# Minibinder substitutions against a PRC-barrel domain-containing protein

The target is a PRC-barrel domain-containing protein from Verrucomicrobiota.

Target sequence: MKQTLLSVLALLALAAPAFGQSKIALQPNDTIRTVLEQQVGKPVELRMKSGEKIGGKLEKVTDKLVHMSQLTDADFYDAAVEIDSVAAVVVRVRSN

Starting binder: SEEEAERRAERLIERLFEEARRLGAEPSALLIPRDGGPIEMTNPGGPNDTPEARRRFDEVWDEAQEFFREQAAIRRARREAAEGEAA

Co-folded model of the target and the binder:
């Protein structure tokens, strides 16, 4: 089982502006759900436990499902994603 | 109502994921075309795929497909009515 994506965020990034400019303010009790709830209405990319990526606009988070629209490679599709199948949430920080 | 349609959509999708898992699949997403075209599921098959389990899955799949086709038709009709009113 390849779960290499977990290690990317754990390393020392003390050289970056570490605290004041983060768009995601992680809290000790955050889960995939609580992070997603903060991103409703915004574009996100979901990294699935299966290894695939699903990018689009986050419309709604329910108890078991994540509803997305305007998918990156299929903008005429909506997606219903099982929340337990999400391994990570990637949020794009605009710099322009 | 639209709330009832949304709750029914959620229940159908949850049932569909449950039945896919009974087949031994590891599904993660259902892709739903806005125009009512064919729905798609990631990783929909598996090693427990018996004729009976497939039949149950197909019944839920067909119900879900028809539901989303109907919802697309409703959205299309509402859009056309709104355009006619604006014209």
């Amino acid at each position: 089982m390849k779960q290499t994506l977990l290690s990317v965020l754990a390393l020392l990034a003390l050289a970056a502006p570490a605290f004041g400019q983060s768009k995601i303010a992680l809290q000790p009790n955050d889960t995939i759900r609580t992070v997603l709830e903060q991103q409703v209405g915004k574009p996100v990319e979901l990294r699935m436990k299966s290894g695939e990526k699903i990018g689009g606009k986050l419309e709604k988070v329910t108890d078991k499902l994540v509803h997305m629209s305007q998918l990156t490679d299929a903008d005429f599709y909506d997606a219903a994603v099982e929340i337990d199948s999400v391994a990570a949430v990637v949020v794009r920080v605009r710099s322009n | 109502s639209e709330e009832e349609a949304e709750r029914r959509a959620e229940r159908l999708i949850e049932r569909l994921f449950e039945e896919a898992r009974r087949l031994g699949a590891e599904p993660s997403a259902l892709l739903i075309p806005r125009d009512g075209g064919p729905i798609e599921m990631t990783n929909p098959g598996g090693p427990n795929d018996t004729p009976e389990a497939r039949r149950r899955f197909d019944e839920v799949w067909d119900e879900a497909q028809e539901f989303f086709r109907e919802q697309a038709a409703i959205r299309r009709a509402r859009r056309e009515a709104a355009e006619g009113e604006a014209a």

All structures and binding outcomes here are computer predictions rather than laboratory measurements.

## E14P

Is E14P predicted to bind better, worse or about the same as the starting binder? About the same. Binder Glu14, in the first helix, rests on target Leu65, and proline touches both Leu65 and Lys64. The pose shifts, trading some contacts for others: binder Ser28 gains a hydrogen bond to target Ser50 but loses its backbone bond to Glu82. The starting binder remains the template, the best design so far.

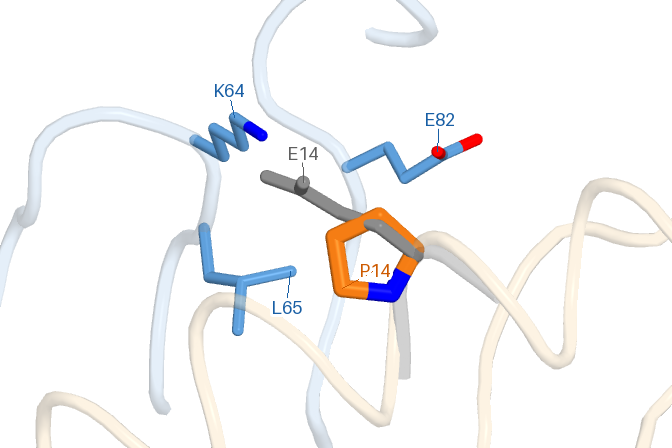
E14P near target Lys64, Leu65 and Glu82, with the old binder overlaid on the new pose (old side chain gray, new orange, target blue). Dashes in these pictures mark polar contacts in a single prediction; the text goes by what most predictions agree on, which may be fewer bonds.

## S28A and L30K

Do S28A and L30K make a better or a worse binder? A far worse one, by prediction. Binder Ser28, in a loop, and Leu30, in the following strand, form backbone hydrogen bonds with target Glu82 and Ala80. The variant cannot be placed reliably on the target, so its contacts offer no explanation, and both substitutions are dropped.

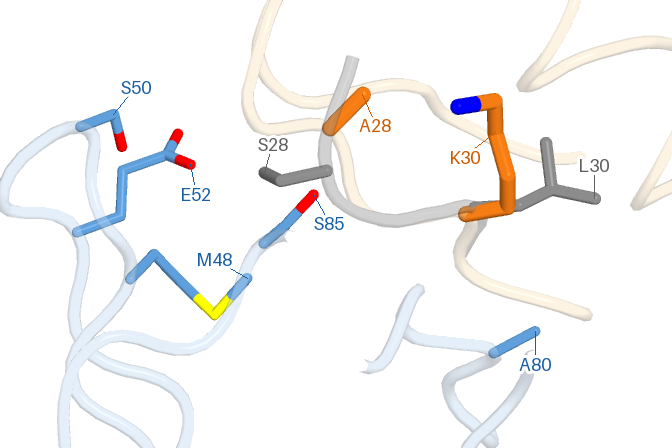
S28A and L30K near target Met48, Glu52 and Ala80.

## E10L and L30V

Does the E10L, L30V variant show enhanced predicted affinity? No, diminished. Binder Glu10, in the first helix, forms a salt bridge with target Lys60, which uncharged leucine only grazes. Val30 keeps the backbone bond to target Ala80. The lost charge pair is a plausible cause, though valine may contribute. The template stands.

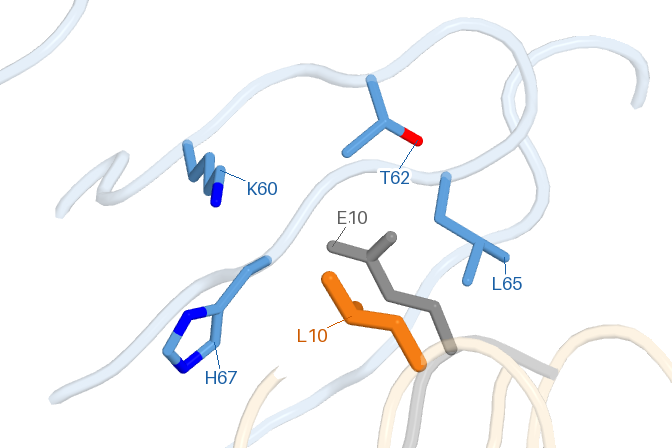
E10L near target Lys60, Thr62, Leu65 and His67.

## A25G

With A25G swapped in, is the binder expected to hold the target differently? Yes, it holds on better. Neither alanine nor glycine at this loop position makes lasting contact with the target, so contacts do not explain the gain. Glycine may allow a more comfortable turn between helix and strand. A25G enters the template.

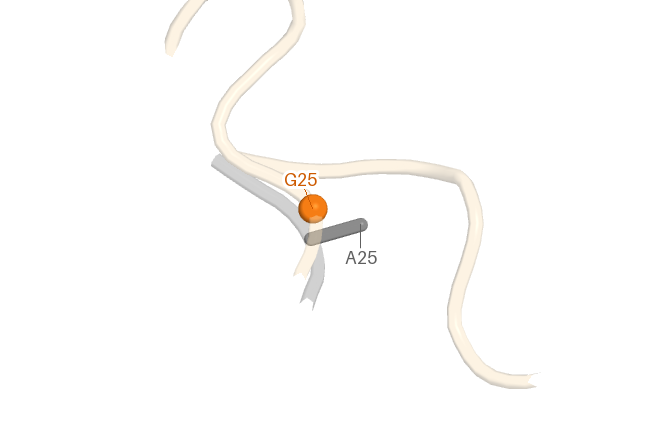
A25G, with no target residue close enough to draw.

## E14D

What is the predicted effect of E14D? Unfavourable: binding suffers. In the template, binder Glu14 lies against target Lys64 and Leu65. Aspartate has the same charge but is one carbon shorter and scarcely reaches either. Since proline keeps both contacts and is tolerated, packing probably matters more here than charge. Glu14 stays.

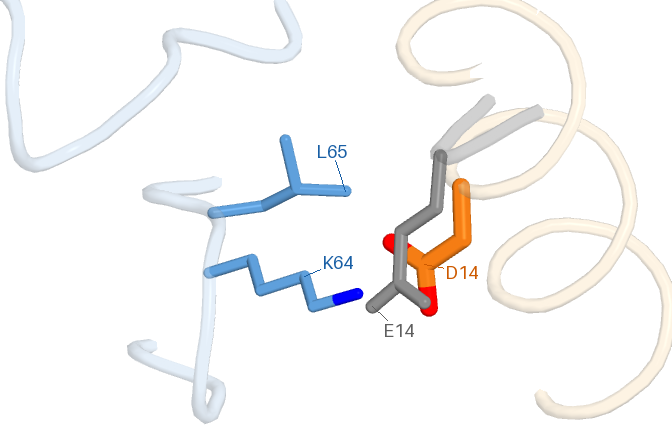
E14D beside target Lys64 and Leu65.

## A29I and L31R

Would A29I and L31R strengthen the binder's grip? Yes, in the model they do. On the binder's strand, Ala29 hardly meets the target, whereas the larger isoleucine nestles against its hydrophobic Met48, Ile54 and Val81. Arg31 gives up leucine's contact with target Ala79, keeps Tyr77 and adds a salt bridge to Asp73. Either substitution could help, and both join the template.

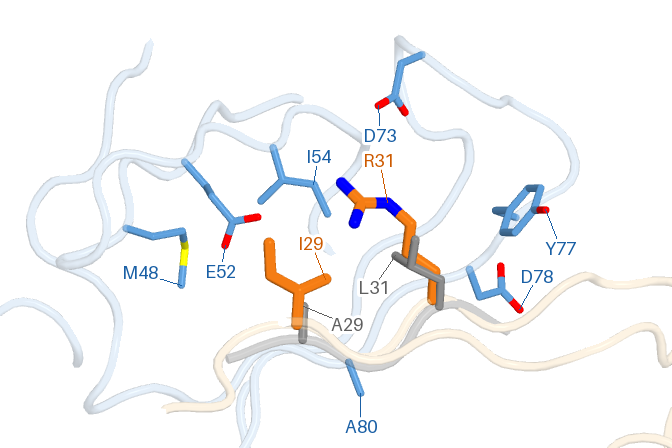
A29I and L31R near target Met48, Ile54, Asp73 and Tyr77.

## T42S and A82E

Is the design with T42S and A82E better, worse or equivalent? Equivalent in predicted binding. Binder loop residue Thr42 leans on target Glu52, and serine, lacking the methyl group, only brushes it. Binder position 82, in the second helix, has no stable target contact either way. Full packing at position 42 seems dispensable, and the template is unchanged.

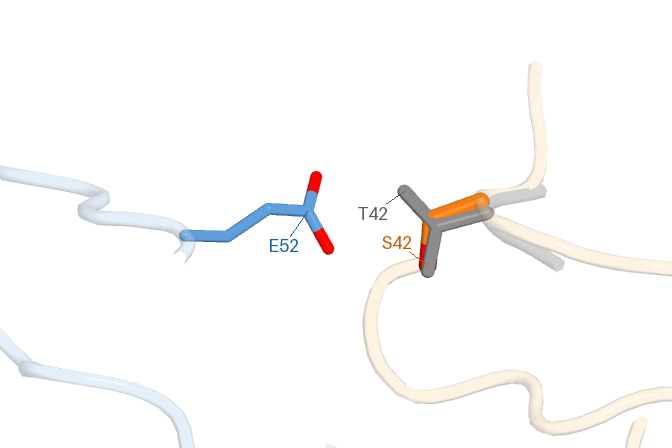
T42S beside target Glu52.

## G45N and E83R

Do G45N and E83R turn the template into a better or a worse binder? A better one, according to the prediction. Binder position 45 is in a loop and position 83 in the second helix, and neither engages the target consistently before or after. The contacts leave the gain unexplained, and both substitutions are carried forward.

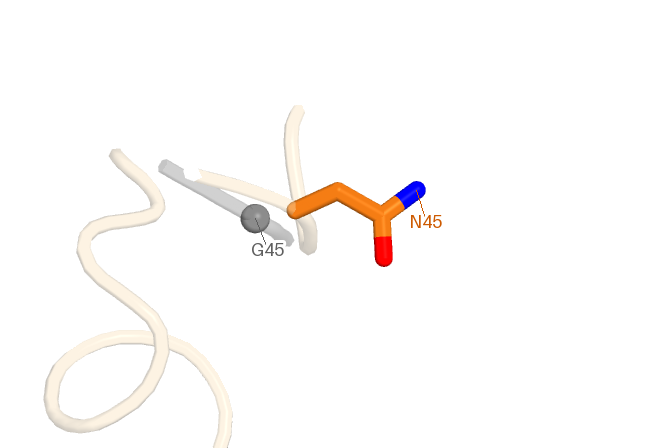
G45N, with no target residue close enough to draw.

## L30M and T42Y

Is computed affinity enhanced by L30M and T42Y? No, it is diminished. Binder Met30 preserves the backbone bond to target Ala80, and Tyr42 still rests on target Glu52. Binder Asn43 gains a hydrogen bond to Glu52, while binder Arg34 loses contact with target Tyr77. This exchange does not clearly account for the decline, and neither substitution is kept.

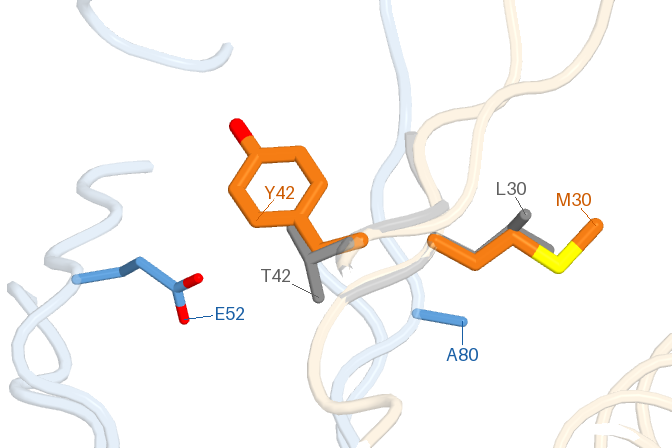
L30M and T42Y near target Glu52 and Ala80.

## L23I and T42I

Does swapping in L23I and T42I alter the modelled hold? Yes, the binder loses some hold. Binder position 23, in the first helix, has no regular target contact in either form. Ile42 makes less contact with target Glu52 than threonine, and binder Ser28 loses the hydrogen bond it makes to Glu52 in the template. Serine's tolerance at 42 suggests that reduced packing alone is not the cause. The template stands.

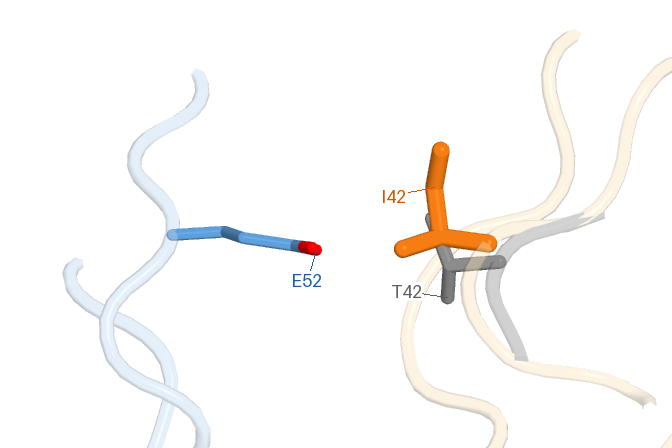
T42I beside target Glu52.

## F17L and S28V

How do F17L and S28V affect predicted binding? Very unfavourably. Binder Phe17 reaches from the first helix to target Leu65 and Glu82, while the smaller leucine just skims Leu65. Val28 keeps the backbone bond to target Glu82 and touches Met48 and Ser85, but has no hydroxyl to offer Glu52. Both losses may matter, and the pair is discarded.

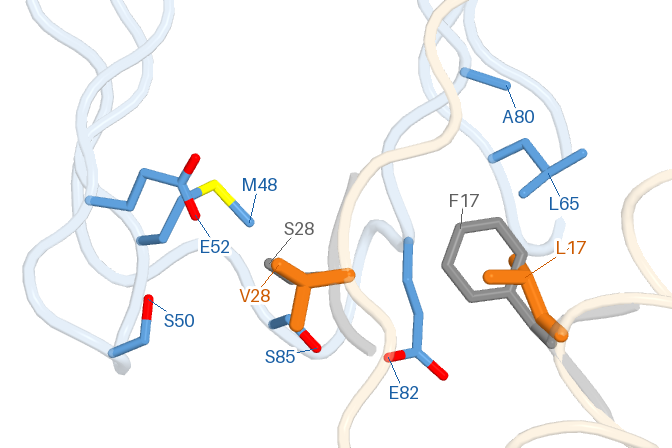
F17L and S28V near target Met48, Glu52, Leu65 and Glu82.

## L30I and N43D

Would L30I and N43D tighten the predicted grip? No, it stays roughly where it is. Binder Ile30 retains the backbone bond to target Ala80, and loop residue 43 loses its faint contact with target Glu52. That glutamate gains binder Ile29 and Arg31 as partners but loses Ser28. Binder Ile32 and Arg34 also stop packing on target Asp78 and Tyr77, respectively, so these contacts appear replaceable. The template is retained.

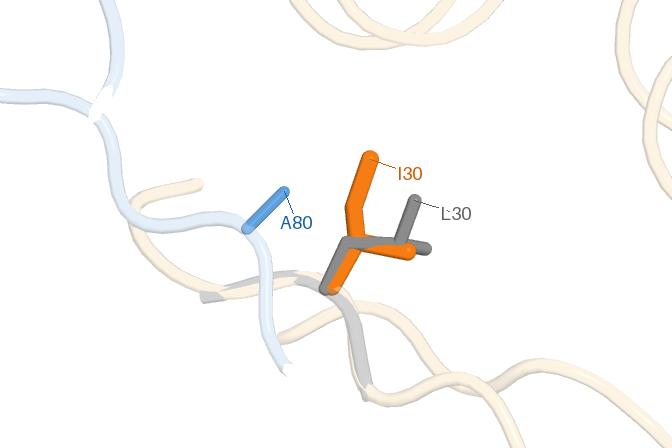
L30I beside target Ala80.

## I29A

Is I29A better, worse or equivalent? Worse, as computed. Binder Ile29 covers target Met48, Ile54 and Val81, a patch that alanine's lone methyl group can hardly reach. Packing by binder Ile32, Arg34 and Thr42 also lessens, although Arg31 gains a salt bridge to target Glu52. This single reversal shows that isoleucine contributes in its own right, probably by burying hydrophobic surface, and Ile29 stays.

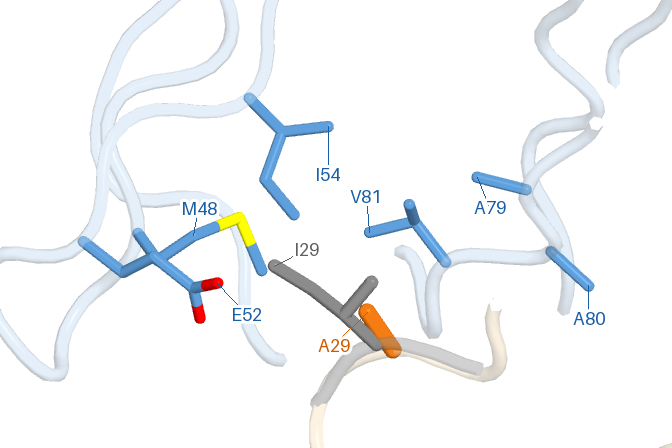
I29A near target Met48, Ile54 and Val81.

## P27L and R31L

Do P27L and R31L give a better or a worse binder? The prediction is far worse. Binder Pro27, in the loop before the strand, lightly touches target Glu82 and Ser85, whereas leucine rests on Ser50. Leu31 keeps target Tyr77 and adds Ala79, but binder Ser28 loses its bond to target Glu52. Proline's rigidity may help position the strand, though the two effects cannot be separated. Neither substitution is adopted.

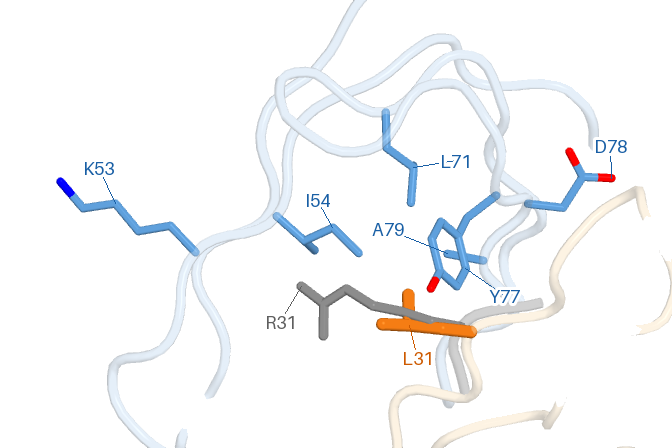
R31L near target Ile54, Tyr77 and Ala79.

## R31A and I32N

Does the R31A, I32N variant have higher predicted affinity than the template? No, lower. Binder Ala31 still touches target Tyr77, and Asn32 keeps both the backbone bond and the packing with target Asp78. Binder Arg34 loses Tyr77, while new contacts appear with target Phe76, Val8 and Lys2. With both strand positions keeping their partners, the cause is unclear. The template stands.

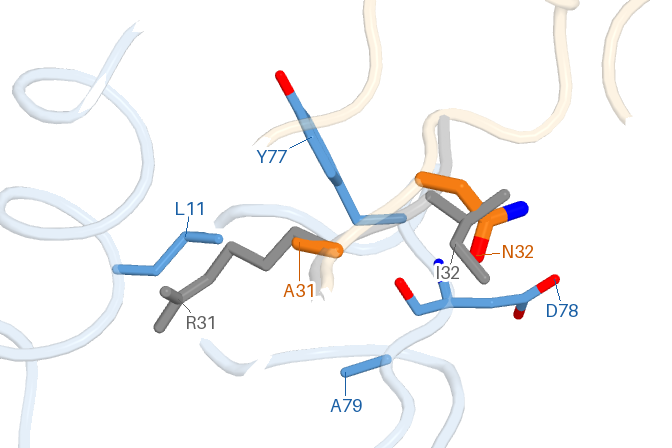
R31A and I32N near target Tyr77, Asp78 and Ala79, with the old binder overlaid on the new pose.

## F17L and R31L

With F17L and R31L in place, does the binder hold on any differently? Yes, its predicted hold weakens. Binder Leu17 makes only glancing contact with target Leu65 and Glu82, while Leu31 still meets target Tyr77. Both variants carrying Leu17 fare badly, which suggests a need for the aromatic ring, though each has a second substitution. Phe17 and Arg31 stay.

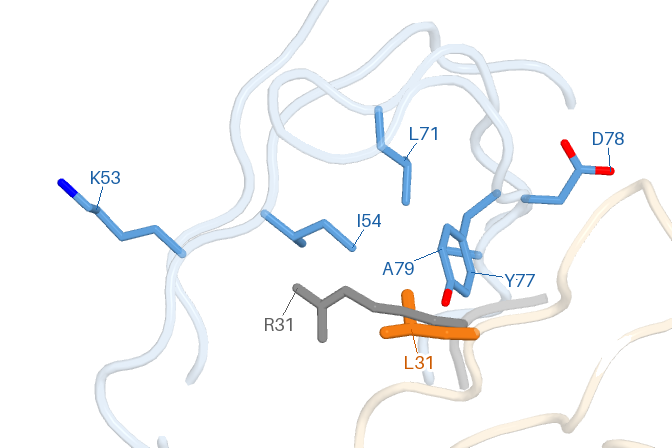
R31L near target Ile54, Leu71 and Tyr77.

## P27V and E40K

What do P27V and E40K do to modelled binding? They impair it. Binder Val27 grazes target Glu82 and Ser85 as proline does, and loop residue 40 stays at the fringe of target Tyr77 despite its reversed charge. Neighbouring contacts rearrange much as in the neutral L30I, N43D step, so they do not explain the decline. Neither substitution is kept.

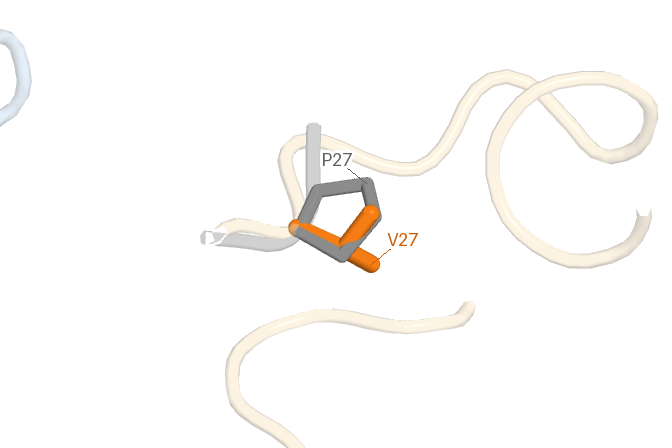
P27V, with no target residue close enough to draw.

## The resulting design

The best design carries A25G, A29I, L31R, G45N and E83R. It is predicted to bind far better than the starting binder, with a confidently modelled interface.

Its sequence is: SEEEAERRAERLIERLFEEARRLGGEPSILRIPRDGGPIEMTNPNGPNDTPEARRRFDEVWDEAQEFFREQAAIRRARREAARGEAA

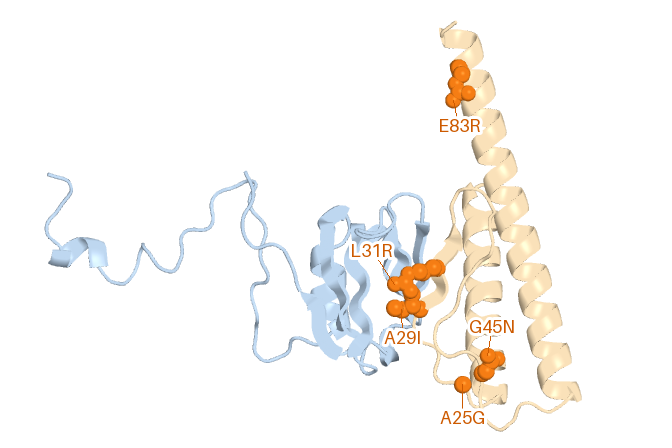
The final complex, with the target pale blue, the binder pale orange and side chains that differ from the start as orange spheres.

## What this target wants

The predictions favor a binder that pairs edge-on with a target strand, through backbone hydrogen bonds from binder residues 28, 30, 32 and 34 to target Glu82, Ala80, Asp78 and Phe76. The best-supported side chain is a bulky hydrophobic one at binder position 29, covering target Met48, Ile54 and Val81. Binder Arg31 and Pro33 rest on target Tyr77, and Arg34 pairs with target Asp78. Arginine's own value at 31 is uncertain, since it never changes alone and its Asp73 salt bridge is absent from the final model.

On the binder's first helix, the favored design covers target Leu65 with Ile13, aromatic Phe17 and a residue at 14 that also reaches Lys64. Binder Glu6 and Glu10 complement target Lys60, and binder Arg21 complements target Glu82. In the binder's loops, the predictions favor Gly25, Pro27, a hydroxyl-bearing Ser28 and a small polar residue at 42.

They argue most directly against alanine at binder position 29 and aspartate at 14. On evidence from paired substitutions only, they also discourage leucine at 10 or 17, replacing Pro27 or Ser28, lysine at 30 and large side chains at 42.